# Nanobody design against the flagellar FliJ protein

Target, FliJ from Myxococcia: MAYRFRMEKLLRLKQLAEEESVRRLGQKMEGERECLRRAQAIEAGYDELVRELQQPLGAEELALVLDLLDRLSRQMRRALQDLERACQEVARQRAETTQKVCDRQAFERIREDDRERYCREQRKSERHRLDEVARALLPGALNIAEAEHE

Starting nanobody, numbered sequentially rather than by an antibody scheme: QVQLQESGGGLVQAGGSLRLSCAASERSFGSYYMGWFRQAPGREREFLAQISWLGGFAYYAESVKDRTTISRDNAKNTVYLEMNNLNADDTGIYFCAASEYYGLRSESYFAYWGQGTQVTVSS

Backbone model:
């Protein structure tokens, strides 16, 4: 008889939960990368400003520089807050995904142990059957097995 | 809040030149990284150029960089695009756009857009 794990549907559900968790982790990681790109772009803007300020500025340009510095500071604070939140979301999702992997692995271990028990019982049953056949082949017992076929 | 309006489009001969202007209605124009995009019929919008807030540095799409110049005049709240050696593939609607991000070229990073100006290149 073929082996059948009684909790196979639960194992499949654990596999699906793991797959969905991995998908969500990928989404969170892409969100984190986007936040990093934005923060790096603001940093590049500061670097660009420094390069442009190596030239003389008129009074009108100075007013624009002060406005831009204030805006870049607010943008950077927000970008770093967004990045921190994104990093925390990735960490939370990674922990959840690790738990789903562990859950699935636990059920696979249960199935493997169950399969080993099944195989052990099948070997016992086969040894018992072979012992019965061997007893039927002892002198005076062989013709009983043949008569039952007729 | 920035309102942008392009001008200078129209019919141009192949091999000719294009000079577009984009006027902003908002006093804080100098606080934005200005860019130009275009959209050929049936195509997605294509990044062309972006200029730094003081105008000292520019990025160009590789496909047009050898024949394109972006510049800006913060006193006039105006950004310019000049493109030489036009061909039929340059036909489309040209858009001026403003971004708070330097170096990010996807259209999703540009918060303010003009209505666009049609450029048609004839052979």
């Amino acid at each position: 008889m073929a082996y059948r794990f009684r909790m196979e549907k639960l194992l499949r559900l654990k596999q699906l939960a793991e797959e969905e968790s991995v998908r969500r982790l990928g989404q969170k990681m892409e969100g984190e990368r986007e936040c990093l790109r934005r923060a790096q772009a603001i940093e590049a803007g500061y670097d660009e400003l420094v390069r442009e300020l190596q030239q003389p500025l008129g009074a009108e340009e100075l007013a624009l520089v002060l406005d831009l510095l204030d805006r870049l500071s607010r943008q950077m604070r927000r970008a770093l807050q967004d990045l921190e939140r994104a990093c925390q979301e990735v960490a939370r999702q990674r922990a959840e995904t690790t738990q789903k992997v562990c859950d699935r692995q636990a059920f696979e271990r249960i199935r493997e142990d169950d399969r080993e028990r099944y195989c052990r019982e099948q070997r016992k049953s086969e040894r018992h059957r072979l012992d019965e056949v061997a007893r039927a082949l002892l002198p005076g017992a062989l013709n009983i097995a043949e008569a039952e076929h007729e | 809040q920035v309102q942008l309006q392009e001008s200078g489009g129209g019919l141009v001969q192949a091999g000719g030149s294009l000079r577009l202007s984009c006027a902003a209605s908002e006093r804080s124009f100098g606080s934005y990284y200005m860019g130009w995009f275009r959209q050929a019929p049936g195509r997605e919008r294509e990044f062309l150029a972006q200029i730094s807030w003081l105008g000292g540095f520019a990025y160009y799409a590789e496909s047009v960089k050898d024949r394109t110049t972006i510049s800006r005049d913060n006193a006039k709240n105006t950004v310019y695009l000049e493109m030489n050696n036009l061909n039929a593939d340059d036909t489309g609607i040209y858009f001026c756009a403003a971004s708070e991000y330097y170096g990010l070229r996807s259209e999703s990073y540009f918060a303010y857009w003009g209505q666009g100006t049609q450029v048609t290149v004839s052979s």

All structures and binding effects were predicted by computer, not measured.

## CDR2 and CDR3 along the target's Glu34–Glu52 stretch

The predicted effect of L54T+F57H+L104S on binding was detrimental relative to the starting design. In CDR2, Leu54 had packed against target Glu52 and Phe57 against target Glu48, Arg51 and Glu52, while CDR3's Leu104 rested on target Ala41. The variant had no reliable pose. All three replacements were more polar, but their effects could not be separated.

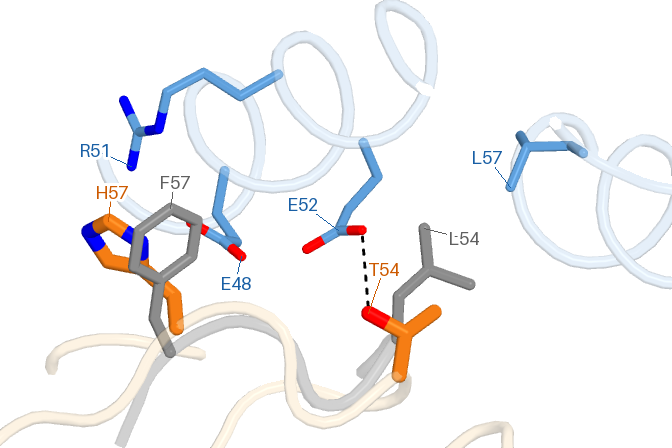
F57H and L54T near target Glu48, Arg51 and Glu52, with old side chains gray, new ones orange and target residues blue. In every panel, a dashed line is a polar contact in that particular model; the text goes by what most predictions agree on, which may be fewer bonds.

Consider Y109F in CDR3, which was predicted to worsen binding. Tyr109 had hydrogen-bonded to target Glu34 and packed against it and Arg38. Phenylalanine kept the ring but lacked the hydroxyl, and no dependable pose emerged, suggesting that the hydrogen bond mattered.

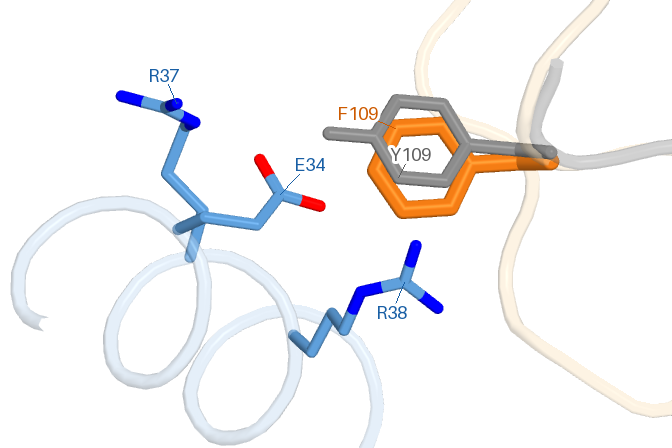
Y109F, overlaid on the earlier pose, near target Glu34, Arg37 and Arg38.

Y102W was likely beneficial for binding, by prediction, and became the best design so far. Tryptophan lay against target Ala44 and Glu48, as tyrosine had, while binder Ser52 lost its packing on Glu48. The contacts alone did not explain the gain, though a broader ring may have covered this part of the helix better.

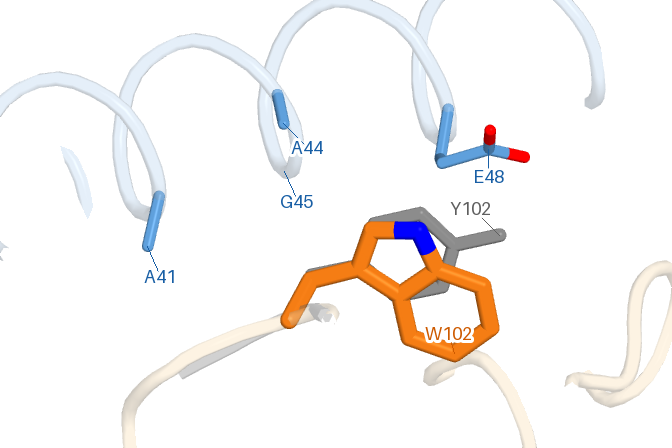
Y102W beside target Ala41, Ala44, Gly45 and Glu48.

## The flanks of the binding site

The computed effect of L54F on binding was strongly detrimental. In the best design so far, Leu54 fitted against target Glu52 and Val65. With phenylalanine, the binder could not be placed with confidence, perhaps because a rigid ring was too bulky there.

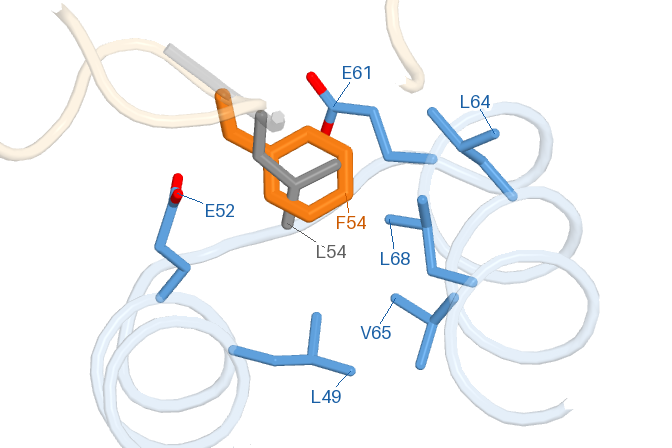
L54F among target Leu49, Glu52, Leu64 and Val65.

Consider G30V in CDR1, which was expected to weaken binding greatly. Gly30 had only grazed target Leu64 and Leu68. Those hydrophobic neighbors might have seemed to suit valine, yet no clear pose remained. A branched side chain may have crowded them or prevented a loop shape that glycine allowed.

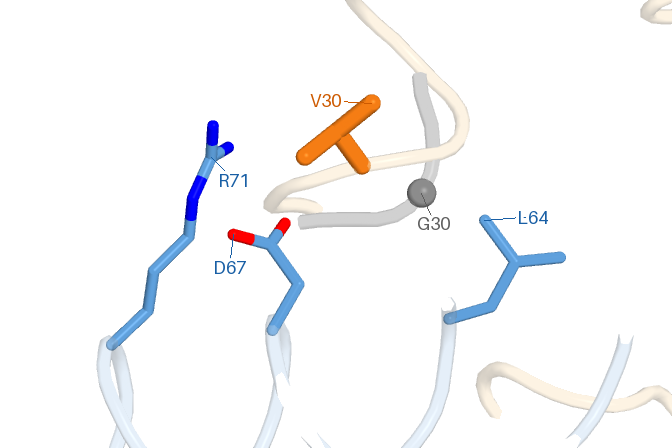
G30V near target Leu64, Asp67 and Arg71.

## Side chains facing the target's helices

Y101N was, by prediction, very harmful to binding. CDR3's Tyr101 had spread across target Arg38, Ala41 and Ile42. Short, polar asparagine probably could not cover that largely nonpolar surface, and the complex had no trustworthy pose.

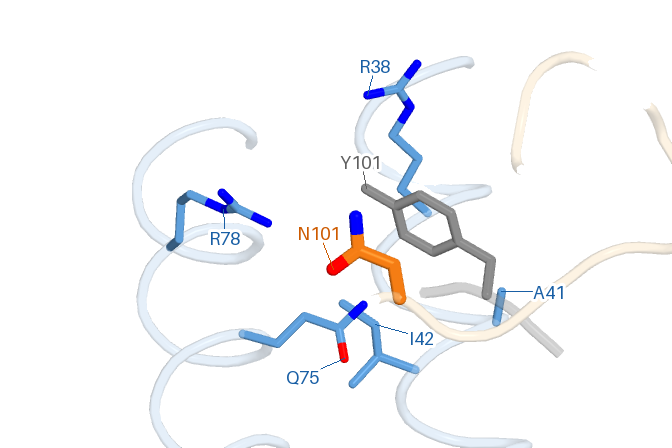
Y101N, overlaid on the earlier pose, near target Arg38, Ala41 and Ile42.

The modelled effect of L54I+F57L+Y109F on binding was highly unfavorable, and the pose was uncertain. The edits reshaped the side chain against target Glu52 and Val65, removed the ring over target Glu48 and Arg51, and deleted the hydroxyl that bonded to target Glu34. Y109F had already hurt alone, but each edit's share here was unknown.

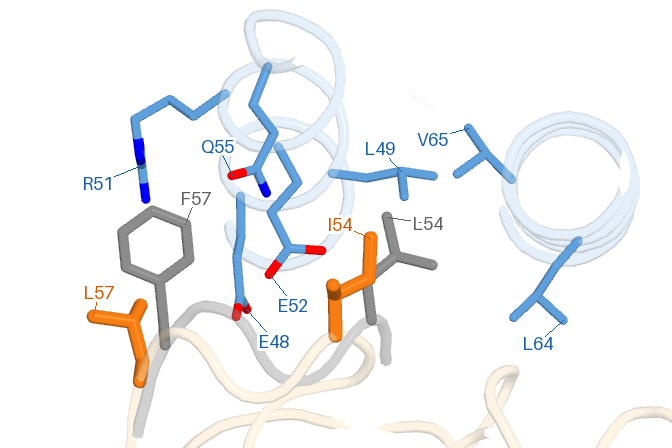
L54I and F57L near target Glu48, Arg51, Glu52 and Val65.

Consider Y101M, which was predicted to make binding much worse. Methionine was hydrophobic enough for target Ala41, Ile42 and the aliphatic stem of Arg38, yet it gave no convincing pose. Together with Y101N, this suggested that the site needed tyrosine's flat ring, and possibly its hydroxyl.

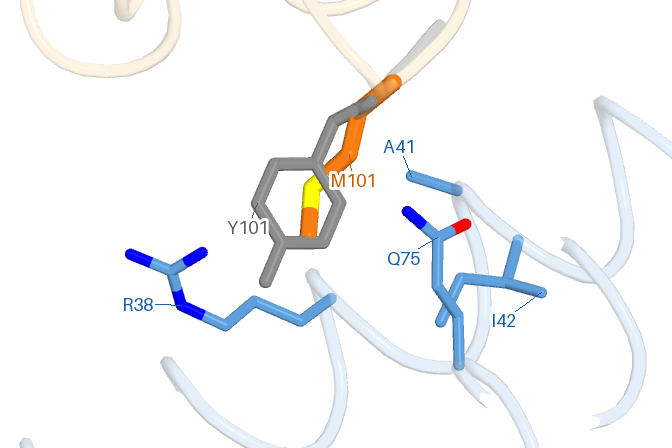
Y101M near target Arg38, Ala41, Ile42 and Gln75.

W53E was likely very detrimental to binding, according to the prediction. CDR2's Trp53 had nestled against target Leu49, Leu68 and Leu72. Glutamate offered these leucines a charge that would be costly to bury, which plausibly explained why no credible pose was found.

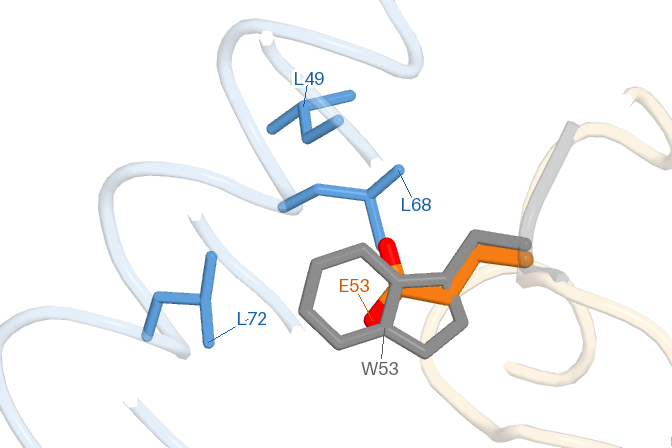
W53E, overlaid on the earlier pose, facing target Leu49, Leu68 and Leu72.

## Around target Gly45, Glu48 and Arg71

The predicted effect of F57G on binding was favorable, and this variant, which retained Y102W, became the best design so far. Phe57 had lain across target Glu48, Arg51 and Glu52, whereas glycine only brushed the two glutamates. Binder Ser52, however, regained its packing on Glu48. Removing the ring may have let CDR2 settle against this charged surface.

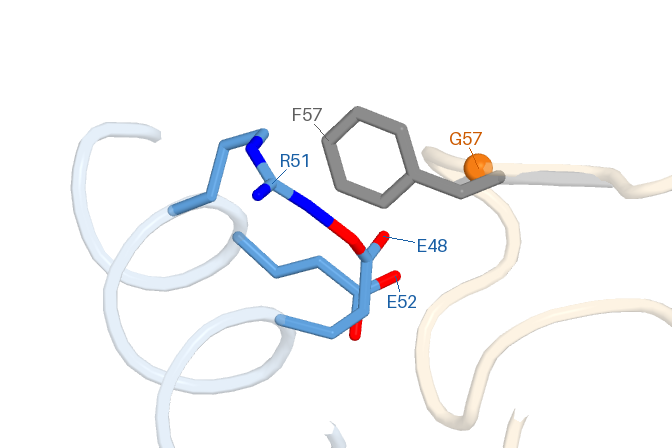
F57G near target Glu48, Arg51 and Glu52.

Consider Y33M+G57L+W102F, which was expected to worsen binding sharply. Binder Tyr33 had lightly touched target Gly45, Gly57 had skimmed Glu48 and Glu52, and Trp102 had covered Ala44 and Glu48. The variant docked differently, with Met33 on target Tyr46, Leu57 on target Glu43 and Asp47, and Phe102 on target Tyr46, Leu69 and Asp70. These new contacts apparently did not compensate for the old ones, and no single edit could be blamed.

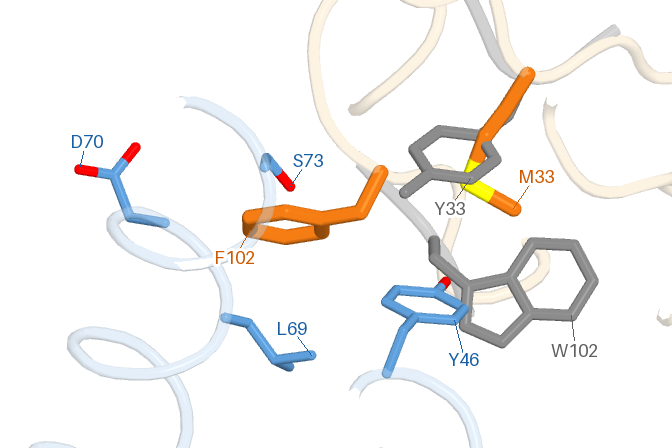
W102F and Y33M near target Tyr46, Leu69 and Asp70, with the old binder overlaid on the new pose.

S31D+Y33V+R105L was predicted to be beneficial for binding and was carried forward as the best design so far. In CDR1, Ser31 had made a backbone hydrogen bond to target Arg71. Asp31 packed against that arginine and formed a salt bridge with it, despite the like charge of target Asp67 nearby. Val33 lost tyrosine's light touch on target Gly45, and position 105 had no stable target contact before or after.

CDR2 also adjusted: Ser52 traded its hydrogen bond to target Glu52 for one to Glu48, and Leu54 let go of Glu52. The salt bridge was a plausible source of the gain, but no variant isolated it.

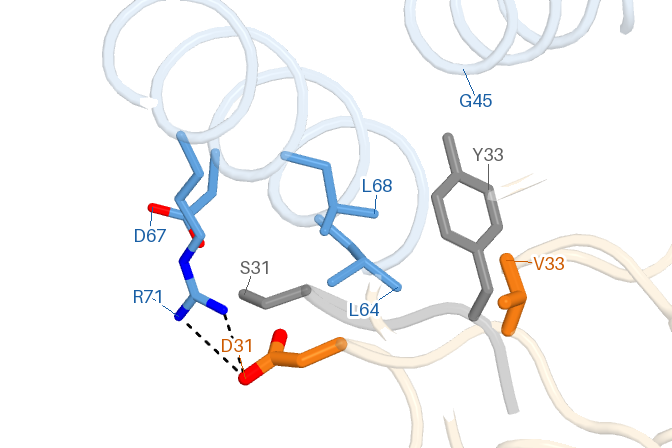
S31D and Y33V near target Gly45, Asp67 and Arg71.

The computed effect of S52H+W53H+G57R on binding was severely detrimental, leaving no well-defined pose. Binder Ser52 and the backbone of Gly57 had both hydrogen-bonded to target Glu48, while Trp53 packed on target Gly45, Leu49 and Leu68. Arginine might have paired with a glutamate, but crowding near Glu48 or the loss of tryptophan's hydrophobic surface could have outweighed that.

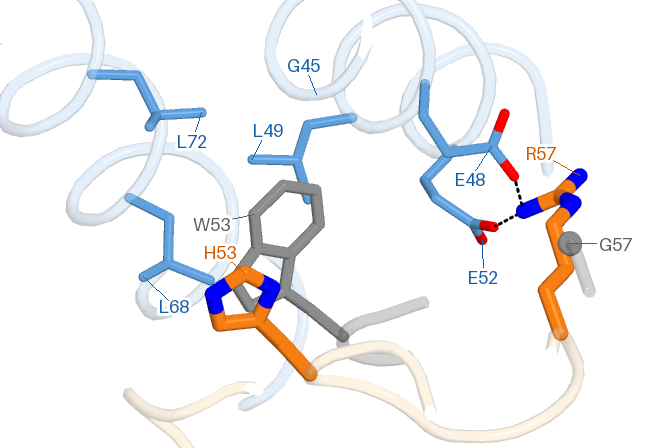
W53H and G57R near target Glu48, Leu49, Glu52 and Leu68.

## The central aromatics and the CDR3 rim

Consider W53L+Y101Q+W102K, which was predicted to impair binding greatly. It removed the binder's rings from three target patches: Gly45, Leu49 and Leu68; Arg38, Ala41 and Ile42; and Ala44, Gly45 and Glu48. No reliable pose survived. The result fitted a need for broad aromatic packing, without showing which loss mattered most.

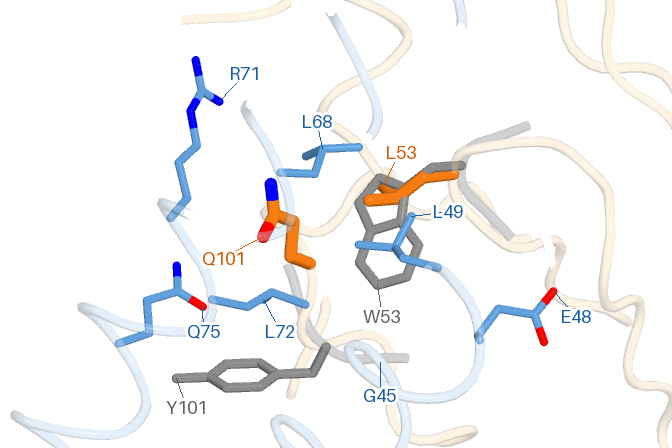
Y101Q and W53L, overlaid on the earlier pose, near target Leu49, Leu68, Leu72 and Gln75.

Y109R was likely detrimental to binding, by prediction. Tyr109 had packed against target Glu34 and hydrogen-bonded to it. Arginine could in principle have formed a salt bridge there, but the pose changed and it held no lasting contact. With Y109F, this suggested that ring and hydroxyl worked together.

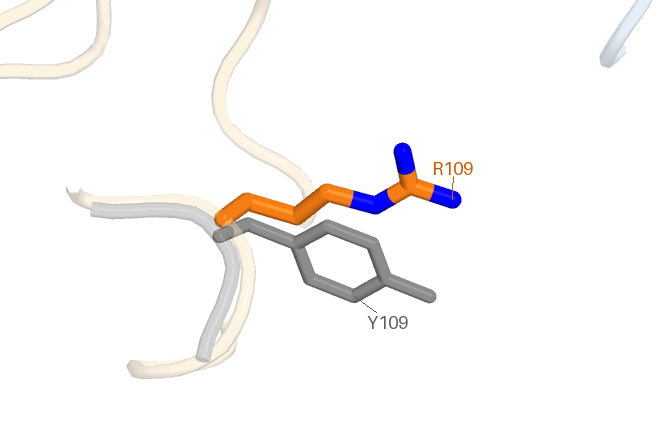
Y109R, with the old binder overlaid on the new pose and no target residue close enough to draw.

The modelled effect of L104F on binding was unfavorable. Phenylalanine kept leucine's contact with target Ala41 and added target Arg37. Elsewhere, binder Tyr109 lost its packing on target Glu34, and Leu54 shifted from target Glu61 to Glu52. The larger ring may have nudged the whole binder out of its better fit.

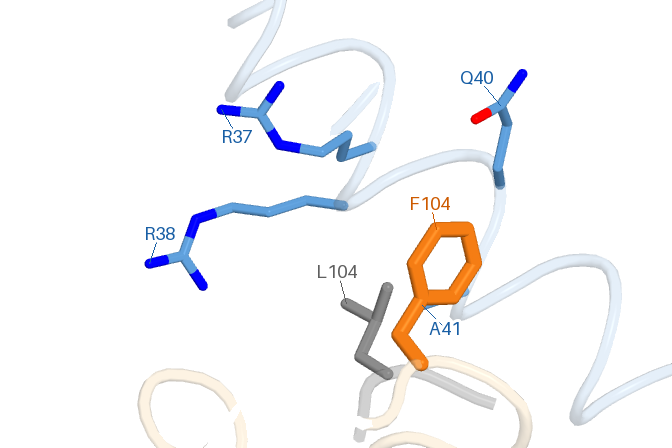
L104F near target Arg37, Arg38, Gln40 and Ala41.

## What the predictions favor against FliJ

The best design overall carried S31D+Y33V+F57G+Y102W+R105L. It was predicted to bind far better than the starting nanobody, with moderate confidence in its interface.

Final sequence: QVQLQESGGGLVQAGGSLRLSCAASERSFGDYVMGWFRQAPGREREFLAQISWLGGGAYYAESVKDRTTISRDNAKNTVYLEMNNLNADDTGIYFCAASEYWGLLSESYFAYWGQGTQVTVSS

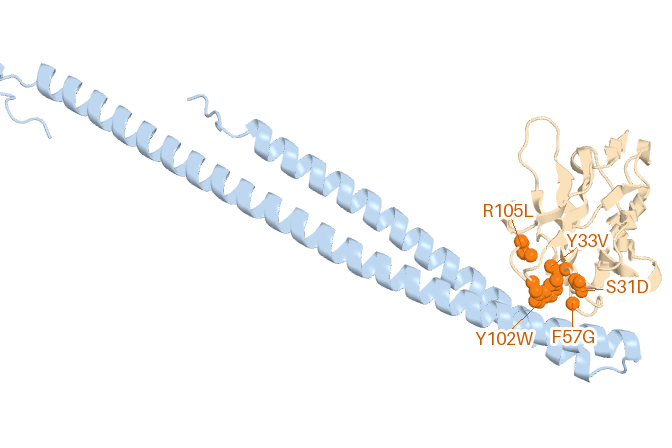
The final complex, with the target pale blue, the binder pale orange and side chains that differ from the start as orange spheres.

The predictions favored an aromatic core on the binder: Trp53 against target Gly45, Leu49 and Leu68, Tyr101 across target Arg38, Ala41 and Ile42, and Trp102 over target Ala44, Gly45 and Glu48. Leucine suited binder position 54, against target Glu61 and Val65, and position 104, against target Ala41. Glycine was preferred to valine at 30 and to phenylalanine at 57.

Polar contacts surrounded this core. Binder Tyr109 hydrogen-bonded to target Glu34, Ser52 and the Gly57 backbone to target Glu48, the Gly56 backbone to target Glu52, and Glu100 to target Gln75. Binder Asp31 paired with target Arg71, although its own benefit remained unproven.

The predictions argued against placing a charge on the leucine patch, replacing Tyr101 or Tyr109, and adding bulk at binder positions 30, 54 or 104.